# Mutations in a minibinder against a DUF4332 domain-containing protein

The target was a DUF4332 domain-containing protein from Pseudomonadota.

Target sequence: MSNVQTLPGAFPLHEDKDFLTESEWVIFKLLCRPVSSFADSDAAELSAATGNQVTPERCDELIRITRIHQLAGLGSWISRILAQAGLSERDMLELSPDTITDRVNRKLGYRLCNDATSRALAALQQQWINSNTAQQH

Starting binder: QRAGPEHLFEALDLLAHARDAERIGDDASVERKIRRFREIQRLYPDSEDLQSLSEAFERFVRRWRAR

The two are predicted to dock like this:
């Protein structure tokens, strides 16, 4: 994906607009800051680079979205909702699936996530945890 | 067969992105999302886990086509 030659206005990828407003996309494009780099960023420094046009609070949210989206099996839309519900990557590893899905449903104001979603999330959590444990060797 | 967790979350994302594409009038994107969702349904034709998402998806398609 990141290795694909792009035309003006096509890079970063179309999916990056799932996280960013139009104005944010323009700002970060001008700063040469791809969304993929947000995971390693500091919120205050990222905001300062924009002249605080993107607030530190919003930059923290974008960083959390990006870190959550790096977890295998989560798409861009749900990663944004999880972050907007106040969850971090660490929370995704540590909280029960039912707690996580309840947070999503409360954020949305309707029941999107059900028992099937919770079971799927439990399976993904085990995969994420197993990946971390294997790296300890 | 039970749908893999990645396909369940992909289906969820597709429905949400289709709703977003509808709001901005991007009919081509809606059609692409519908096509992919149906591919997942074909992979797991008997999945109870996908049933509620499939019901919500069919409701979305009916509304979108009626507009």
């Amino acid at each position: 994906m990141s290795n694909v030659q792009t035309l003006p206005g096509a890079f970063p990828l179309h999916e990056d607009k799932d996280f960013l407003t139009e104005s944010e996309w323009v700002i970060f494009k001008l700063l040469c800051r791809p969304v993929s780099s947000f995971a390693d960023s500091d919120a205050a420094e990222l905001s300062a680079a924009t002249g605080n046009q993107v607030t530190p609070e919003r930059c923290d949210e974008l960083i959390r979205i990006t870190r959550i989206h790096q977890l295998a099996g989560l798409g861009s839309w749900i990663s944004r909702i999880l972050a907007q519900a106040g969850l971090s990557e660490r929370d995704m590893l540590e909280l029960s699936p039912d707690t996580i899905t309840d947070r999503v449903n409360r954020k949305l104001g309707y029941r999107l996530c059900n028992d099937a979603t919770s079971r799927a999330l439990a399976a993904l959590q085990q995969q994420w945890i197993n990946s971390n444990t294997a790296q300890q060797h | 067969q039970r749908a893999g967790p990645e396909h369940l979350f992909e289906a969820l994302d597709l429905l949400a992105h289709a709703r977003d594409a509808e709001r901005i009038g991007d009919d081509a994107s809606v059609e692409r999302k519908i096509r992919r969702f149906r591919e997942i349904q074909r992979l797991y034709p008997d999945s109870e886990d996908l049933q509620s998402l499939s019901e919500a998806f069919e409701r979305f398609v009916r509304r979108w086509r009626a507009r």

All structures and outcomes described here were computed, and these predictions remain unverified by experiment.

## Trial 1: Leu8Tyr

Leu8, on the binder's first helix, rested against target Ala116. With tyrosine there, the design was predicted to bind better and became the current lead. Tyr8 covered target Ala116, Thr117 and Ala120 and hydrogen-bonded to Thr117, including its backbone. A broad ring tipped with a hydroxyl probably suited this patch of small side chains.

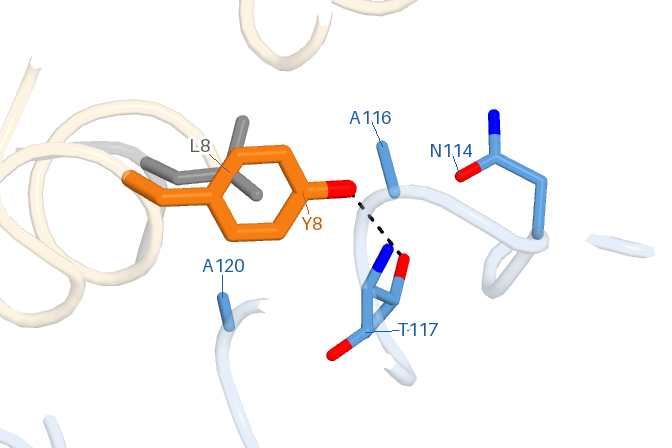
Leu8Tyr, with the old side chain gray, the new one orange, and target Asn114, Ala116, Thr117 and Ala120 blue. Throughout, dashed lines are the polar contacts of just the one model drawn; some don't hold up in repeat predictions, and the text doesn't count them.

## Trial 2: Pro5Arg, Tyr8Met, Ala16Leu

Pro5 lay against target Ala120, Ala123 and Leu124, Tyr8 bonded to target Thr117, and Ala16 touched target Trp77. The modelled interface deteriorated. Although Leu16 reached more hydrophobic surface, Arg5 kept only Ala120 and Met8 lost the hydrogen bonds, which may have outweighed that gain.

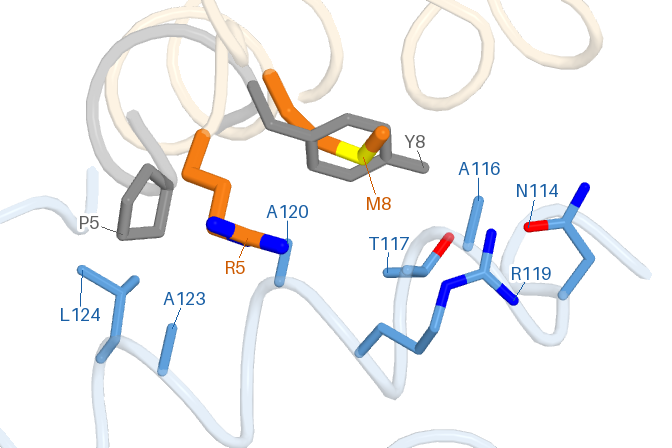
Tyr8Met and Pro5Arg beside target Thr117, Ala120, Ala123 and Leu124.

## Trial 3: Glu6Gln, Tyr8Asp, Asp13Glu, Asp49Gly

Glu6 grazed target Gly73, and Tyr8 held target Thr117. Asp13 hydrogen-bonded to the target backbone from Ser76 to Ile78, while Asp49 formed a salt bridge with target Arg119. This variant was predicted to bind far worse. Those hydrogen bonds all disappeared, and a substitute salt bridge from binder Glu48 apparently could not compensate.

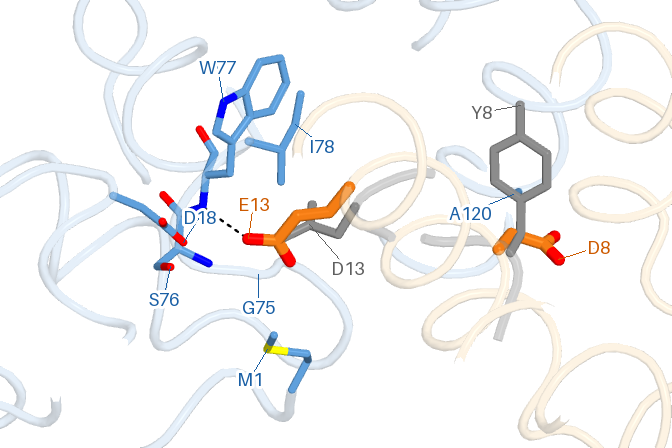
Asp13Glu and Tyr8Asp with target Ser76, Trp77, Ile78 and Ala120.

## Trial 4: Pro5Met, Glu6Asp, Asp13Glu

Pro5 sat on the target helix around Ala123, Glu6 near target Gly73, and Asp13 on the target backbone. The modelled interface deteriorated sharply. Met5 kept proline's partners and Asp6 stayed marginal, but Glu13 again lacked the backbone bonds, perhaps because it was too long to align its carboxylate.

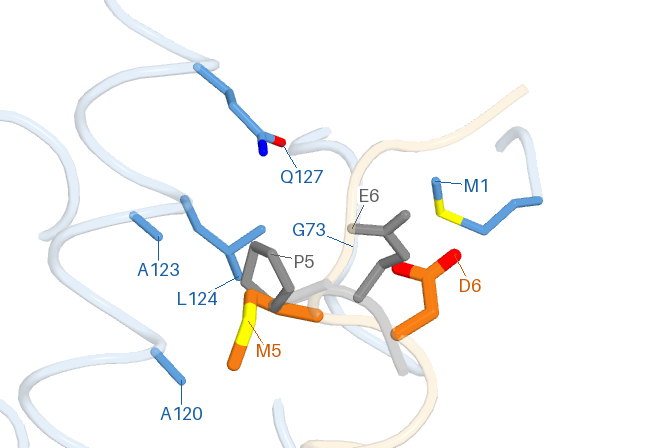
Pro5Met and Glu6Asp near target Gly73, Ala123 and Leu124.

## Trial 5: Asp13Ala, His17Arg, Pro45Ala, Ala56Asp

Asp13 bonded to the target backbone, and His17 contacted target Asp18, Ser76 and Trp77. Pro45 and Ala56 had no lasting partners. Predicted binding was far better, making this the current lead.

Arg17 formed a salt bridge with Asp18 and kept the hydrogen bond to Ser76. Ala13 touched Trp77 without the backbone bonds, while Ala45 and Asp56 stayed unengaged. The new charge pair and the removal of a carboxylate that is costly to bury may both have helped, though neither was tested alone.

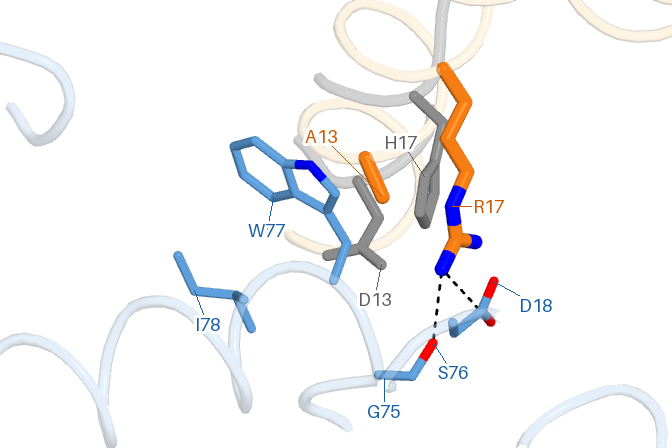
His17Arg and Asp13Ala with target Asp18, Ser76 and Trp77.

## Trial 6: Glu6Ala, Phe9Tyr, Ala13Val

Phe9 occupied a largely hydrophobic pocket of target Leu74, Ile78, Thr117, Ala120, Leu121 and Leu124. Glu6 and Ala13 touched target Gly73 and Trp77, respectively. The variant was predicted to bind much worse. It could not be placed reliably on the target, so a buried hydroxyl or crowding by valine remained only a guess.

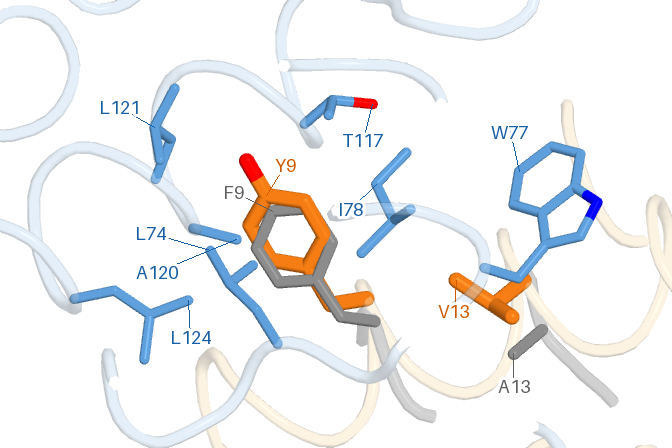
Phe9Tyr and Ala13Val with target Leu74, Trp77, Ile78 and Leu121.

## Trial 7: Leu12Tyr

Leu12 leaned on target Trp77. This single mutation made the modelled interface deteriorate greatly. Tyr12 kept Trp77 and added packing and a backbone hydrogen bond with target Leu112, so the contacts did not explain the loss. The ring may have been too bulky.

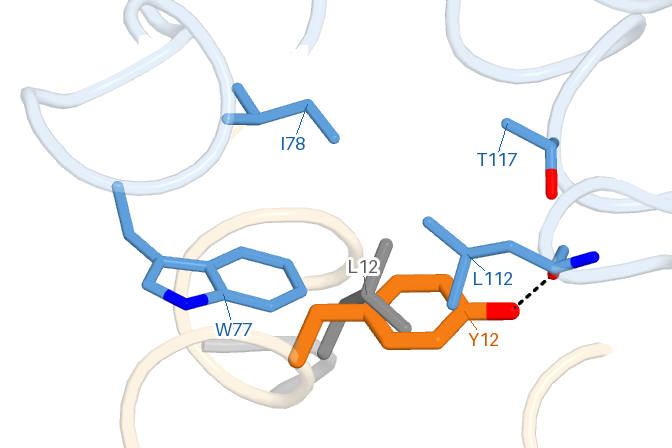
Leu12Tyr among target Trp77, Ile78, Leu112 and Thr117.

## Trial 8: Pro5Trp, Phe9Ile, Arg17Tyr

Pro5 met the target helix, Phe9 filled the pocket, and Arg17 paired with target Asp18. Predicted binding was much worse. The binder shifted: Trp5 lay on target Arg119 and Ala120, and Tyr17 on target Trp77, Arg80 and Ile81. Ile9 reached only target Ile78, suggesting an underfilled pocket.

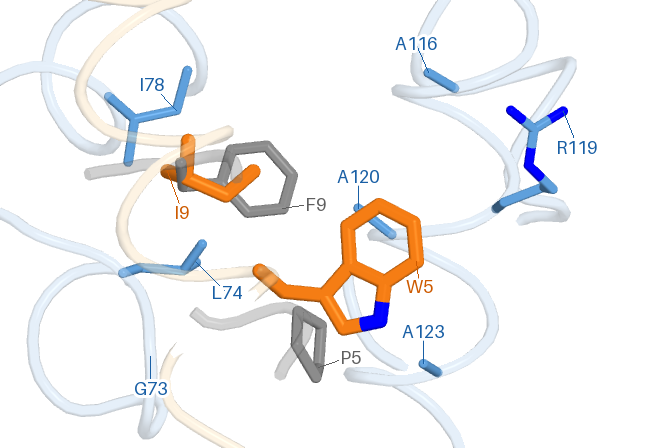
Phe9Ile and Pro5Trp with target Ile78, Arg119 and Ala120.

## Trial 9: Phe9Thr

Only Phe9, the pocket's occupant, changed here. The modelled interface deteriorated severely. Thr9 touched target Ile78 and hydrogen-bonded to the backbone of target Gly73, seemingly a poor exchange for a buried phenyl ring.

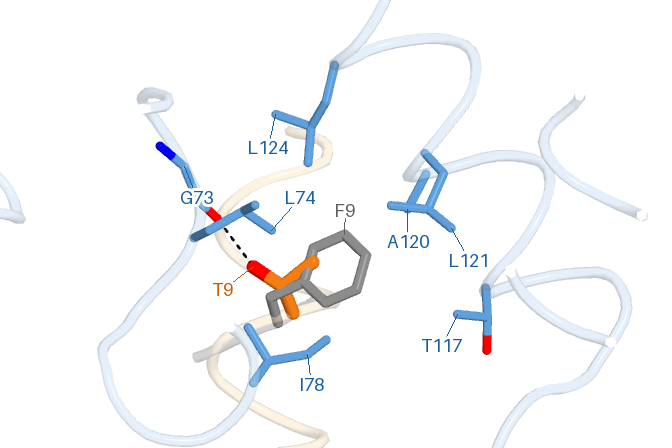
Phe9Thr with target Gly73, Leu74, Ile78 and Leu124.

## Trial 10: Glu6Arg, Leu12Phe, Asp49Glu

Glu6, Leu12 and Asp49 contacted target Gly73, Trp77 and Arg119, respectively. The resulting design was predicted to bind far worse. Arg6 stayed on Gly73 and Phe12 added target Ile78 and Leu112, but Glu49 lost the salt bridge. That loss, or another ring at position 12, could have been responsible.

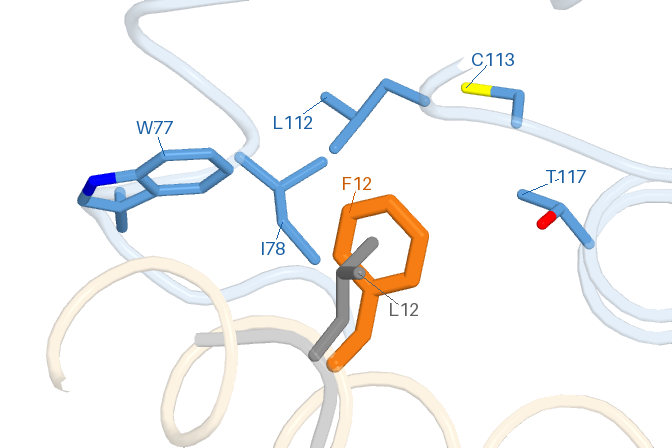
Leu12Phe beside target Trp77, Ile78 and Leu112.

## Trial 11: Arg17Glu

Arg17 engaged target Asp18 and Ser76. With its charge reversed, predicted binding became far worse. No dependable bound arrangement emerged, and repulsion from Asp18 was a plausible cause.

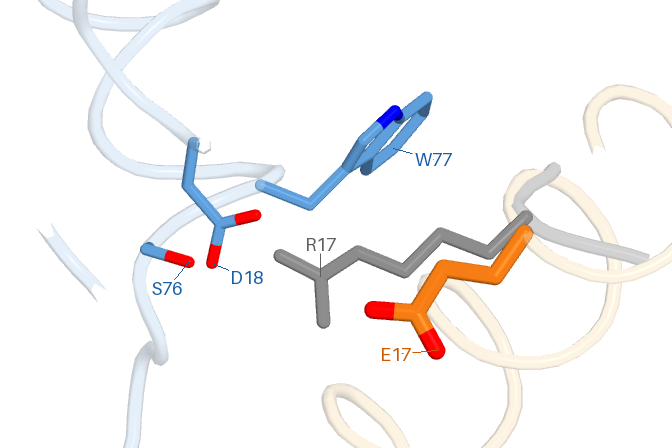
Arg17Glu, laid onto the earlier design's pose, with target Asp18, Ser76 and Trp77.

## Trial 12: Pro5Phe, Asp49Tyr, Ser52Thr

Pro5 rested on the target helix, Asp49 paired with target Arg119, and Ser52 brushed target Asn114. A large deterioration of the modelled interface followed. Phe5 extended to target Gln127, Tyr49 lay against Arg119, and Thr52 remained peripheral. The extra packing probably failed to offset losing the salt bridge and binder Arg17's bond to target Ser76.

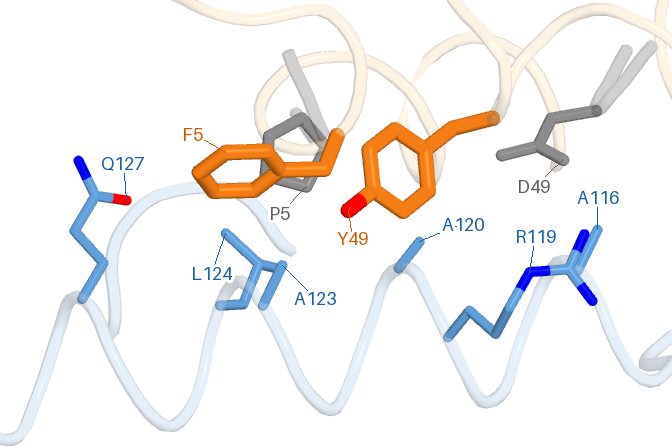
Pro5Phe and Asp49Tyr with target Arg119, Ala120 and Gln127.

## Trial 13: Ile24Val, Leu43Arg, Ser47Asp

None of these binder residues consistently touched the target. Predicted binding was essentially unchanged, and the current lead was retained. The replacements also stayed out of the interface, which likely explained their small effect.

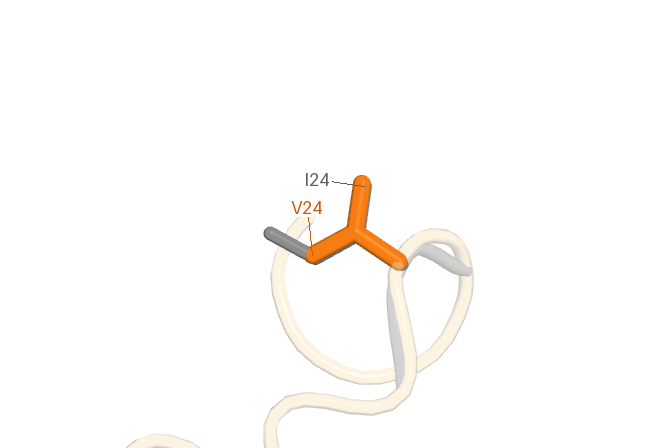
Ile24Val, with the old binder laid onto the new pose and no target residue close enough to draw.

## Trial 14: Gly4Ser, Glu6Ala, Ala13Gly, Glu48Pro

Glu6 touched target Gly73 and Ala13 touched target Trp77, while Gly4 and Glu48 lacked regular partners. The modelled interface deteriorated markedly. Ala6 kept its contact, but Gly13 only skimmed Trp77. Glycine and proline may also have destabilized the binder's helices.

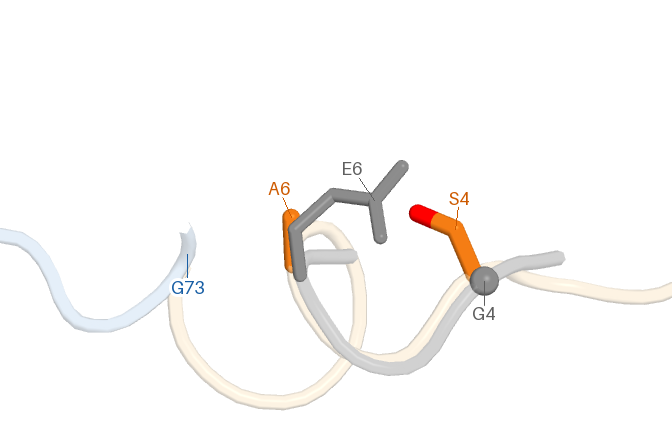
Glu6Ala and Gly4Ser with target Gly73.

## Trial 15: Arg17Phe

Arg17 had its salt bridge to target Asp18 and hydrogen bond to target Ser76. The phenylalanine variant was predicted to bind about equally well and was not carried forward. In a shifted pose, Phe17 settled against target Trp77, Arg80 and Ile81, so nonpolar packing apparently made up for the polar bonds.

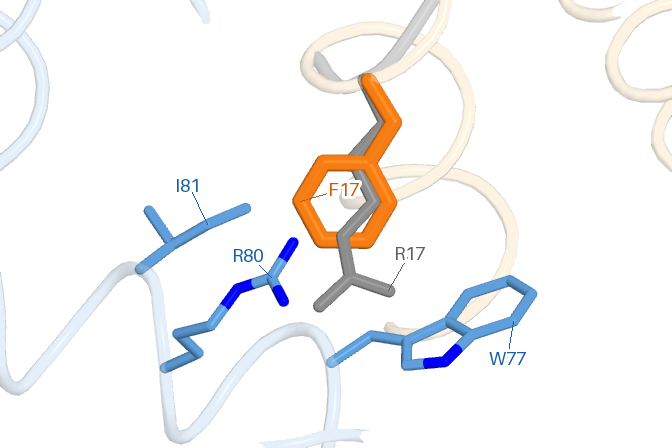
Arg17Phe, with the old binder laid onto the new pose, beside target Trp77, Arg80 and Ile81.

## Trial 16: Leu15Tyr, Ala16Gly, Asp20Glu

Ala16 touched target Trp77, whereas Leu15 and Asp20 made no persistent contact. The modelled interface improved, and this became the current lead. Tyr15 reached target Leu112, and Glu20 hydrogen-bonded to Trp77 and formed a salt bridge with target Arg80. Gly16 made only glancing contacts. Longer reach at positions 15 and 20 probably helped, although the mutations were not separated.

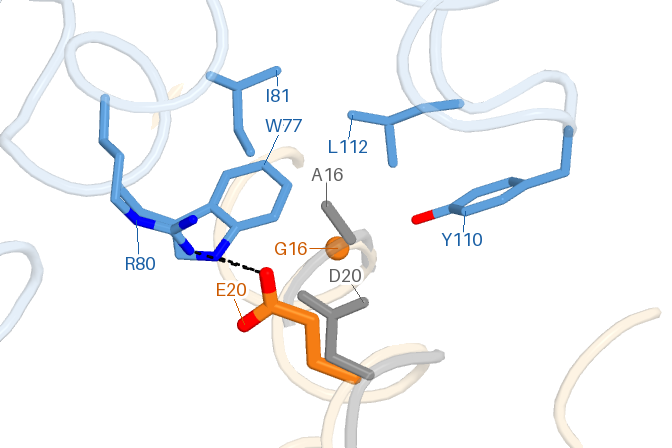
Asp20Glu and Ala16Gly, with the old binder laid onto the new pose, near target Trp77, Arg80 and Leu112.

## Trial 17: Asp56Arg

In the current lead, Asp56 on the binder's third helix now had a salt bridge with target Arg111 and a hydrogen bond to target Asn114. The arginine variant was predicted to bind worse. Arg56 bonded instead to the backbone of target Arg111 and Leu112, which probably did not repay trading an opposite charge for a like one.

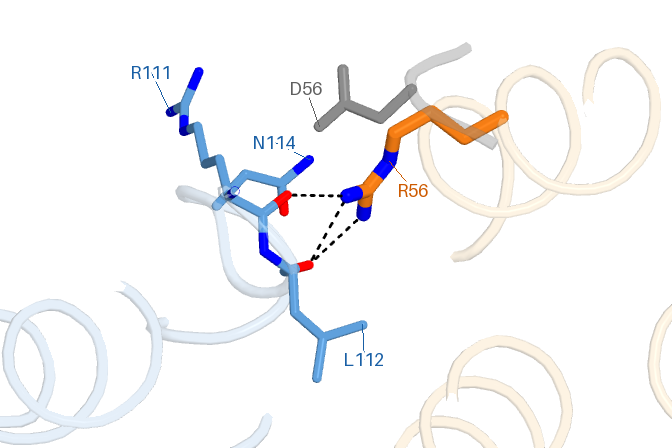
Asp56Arg with target Arg111, Leu112 and Asn114.

## The final design and what the predictions favor

The best design came from trial 16 and was predicted to bind far better than the start. It carried Leu8Tyr, Asp13Ala, Leu15Tyr, Ala16Gly, His17Arg, Asp20Glu, Pro45Ala and Ala56Asp.

Final binder: QRAGPEHYFEALALYGRAREAERIGDDASVERKIRRFREIQRLYADSEDLQSLSEDFERFVRRWRAR

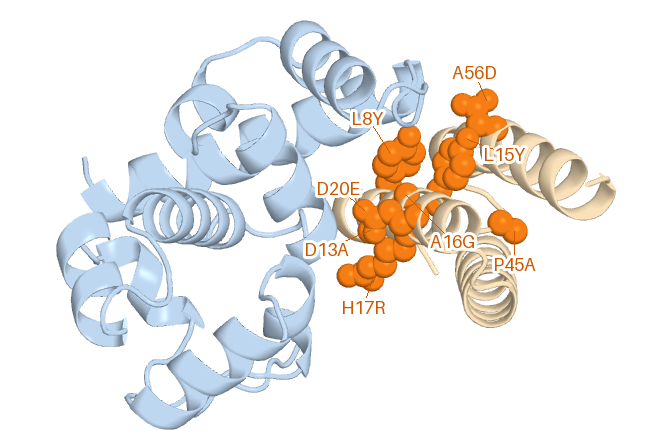
The final complex, with the target pale blue, the binder pale orange and side chains that differ from the start as orange spheres.

The predictions favored a first helix anchored by Phe9 in the target's hydrophobic pocket, with Tyr8 hydrogen-bonded to target Thr117. Leucine suited position 12. Pro5, Ala13 and Tyr15 added packing, though they were varied only in combination.

Around this core, the favored charges complemented the target's: binder Arg17, Glu20, Asp49 and Asp56 paired with target Asp18, Arg80, Arg119 and Arg111, respectively. Position 17 also accepted phenylalanine. The predictions argued against a small polar residue at position 9, a bulky ring at 12, a negative charge at 17 and a positive one at 56. Less directly, they disfavored glutamate at 13 and the loss of Asp49's salt bridge.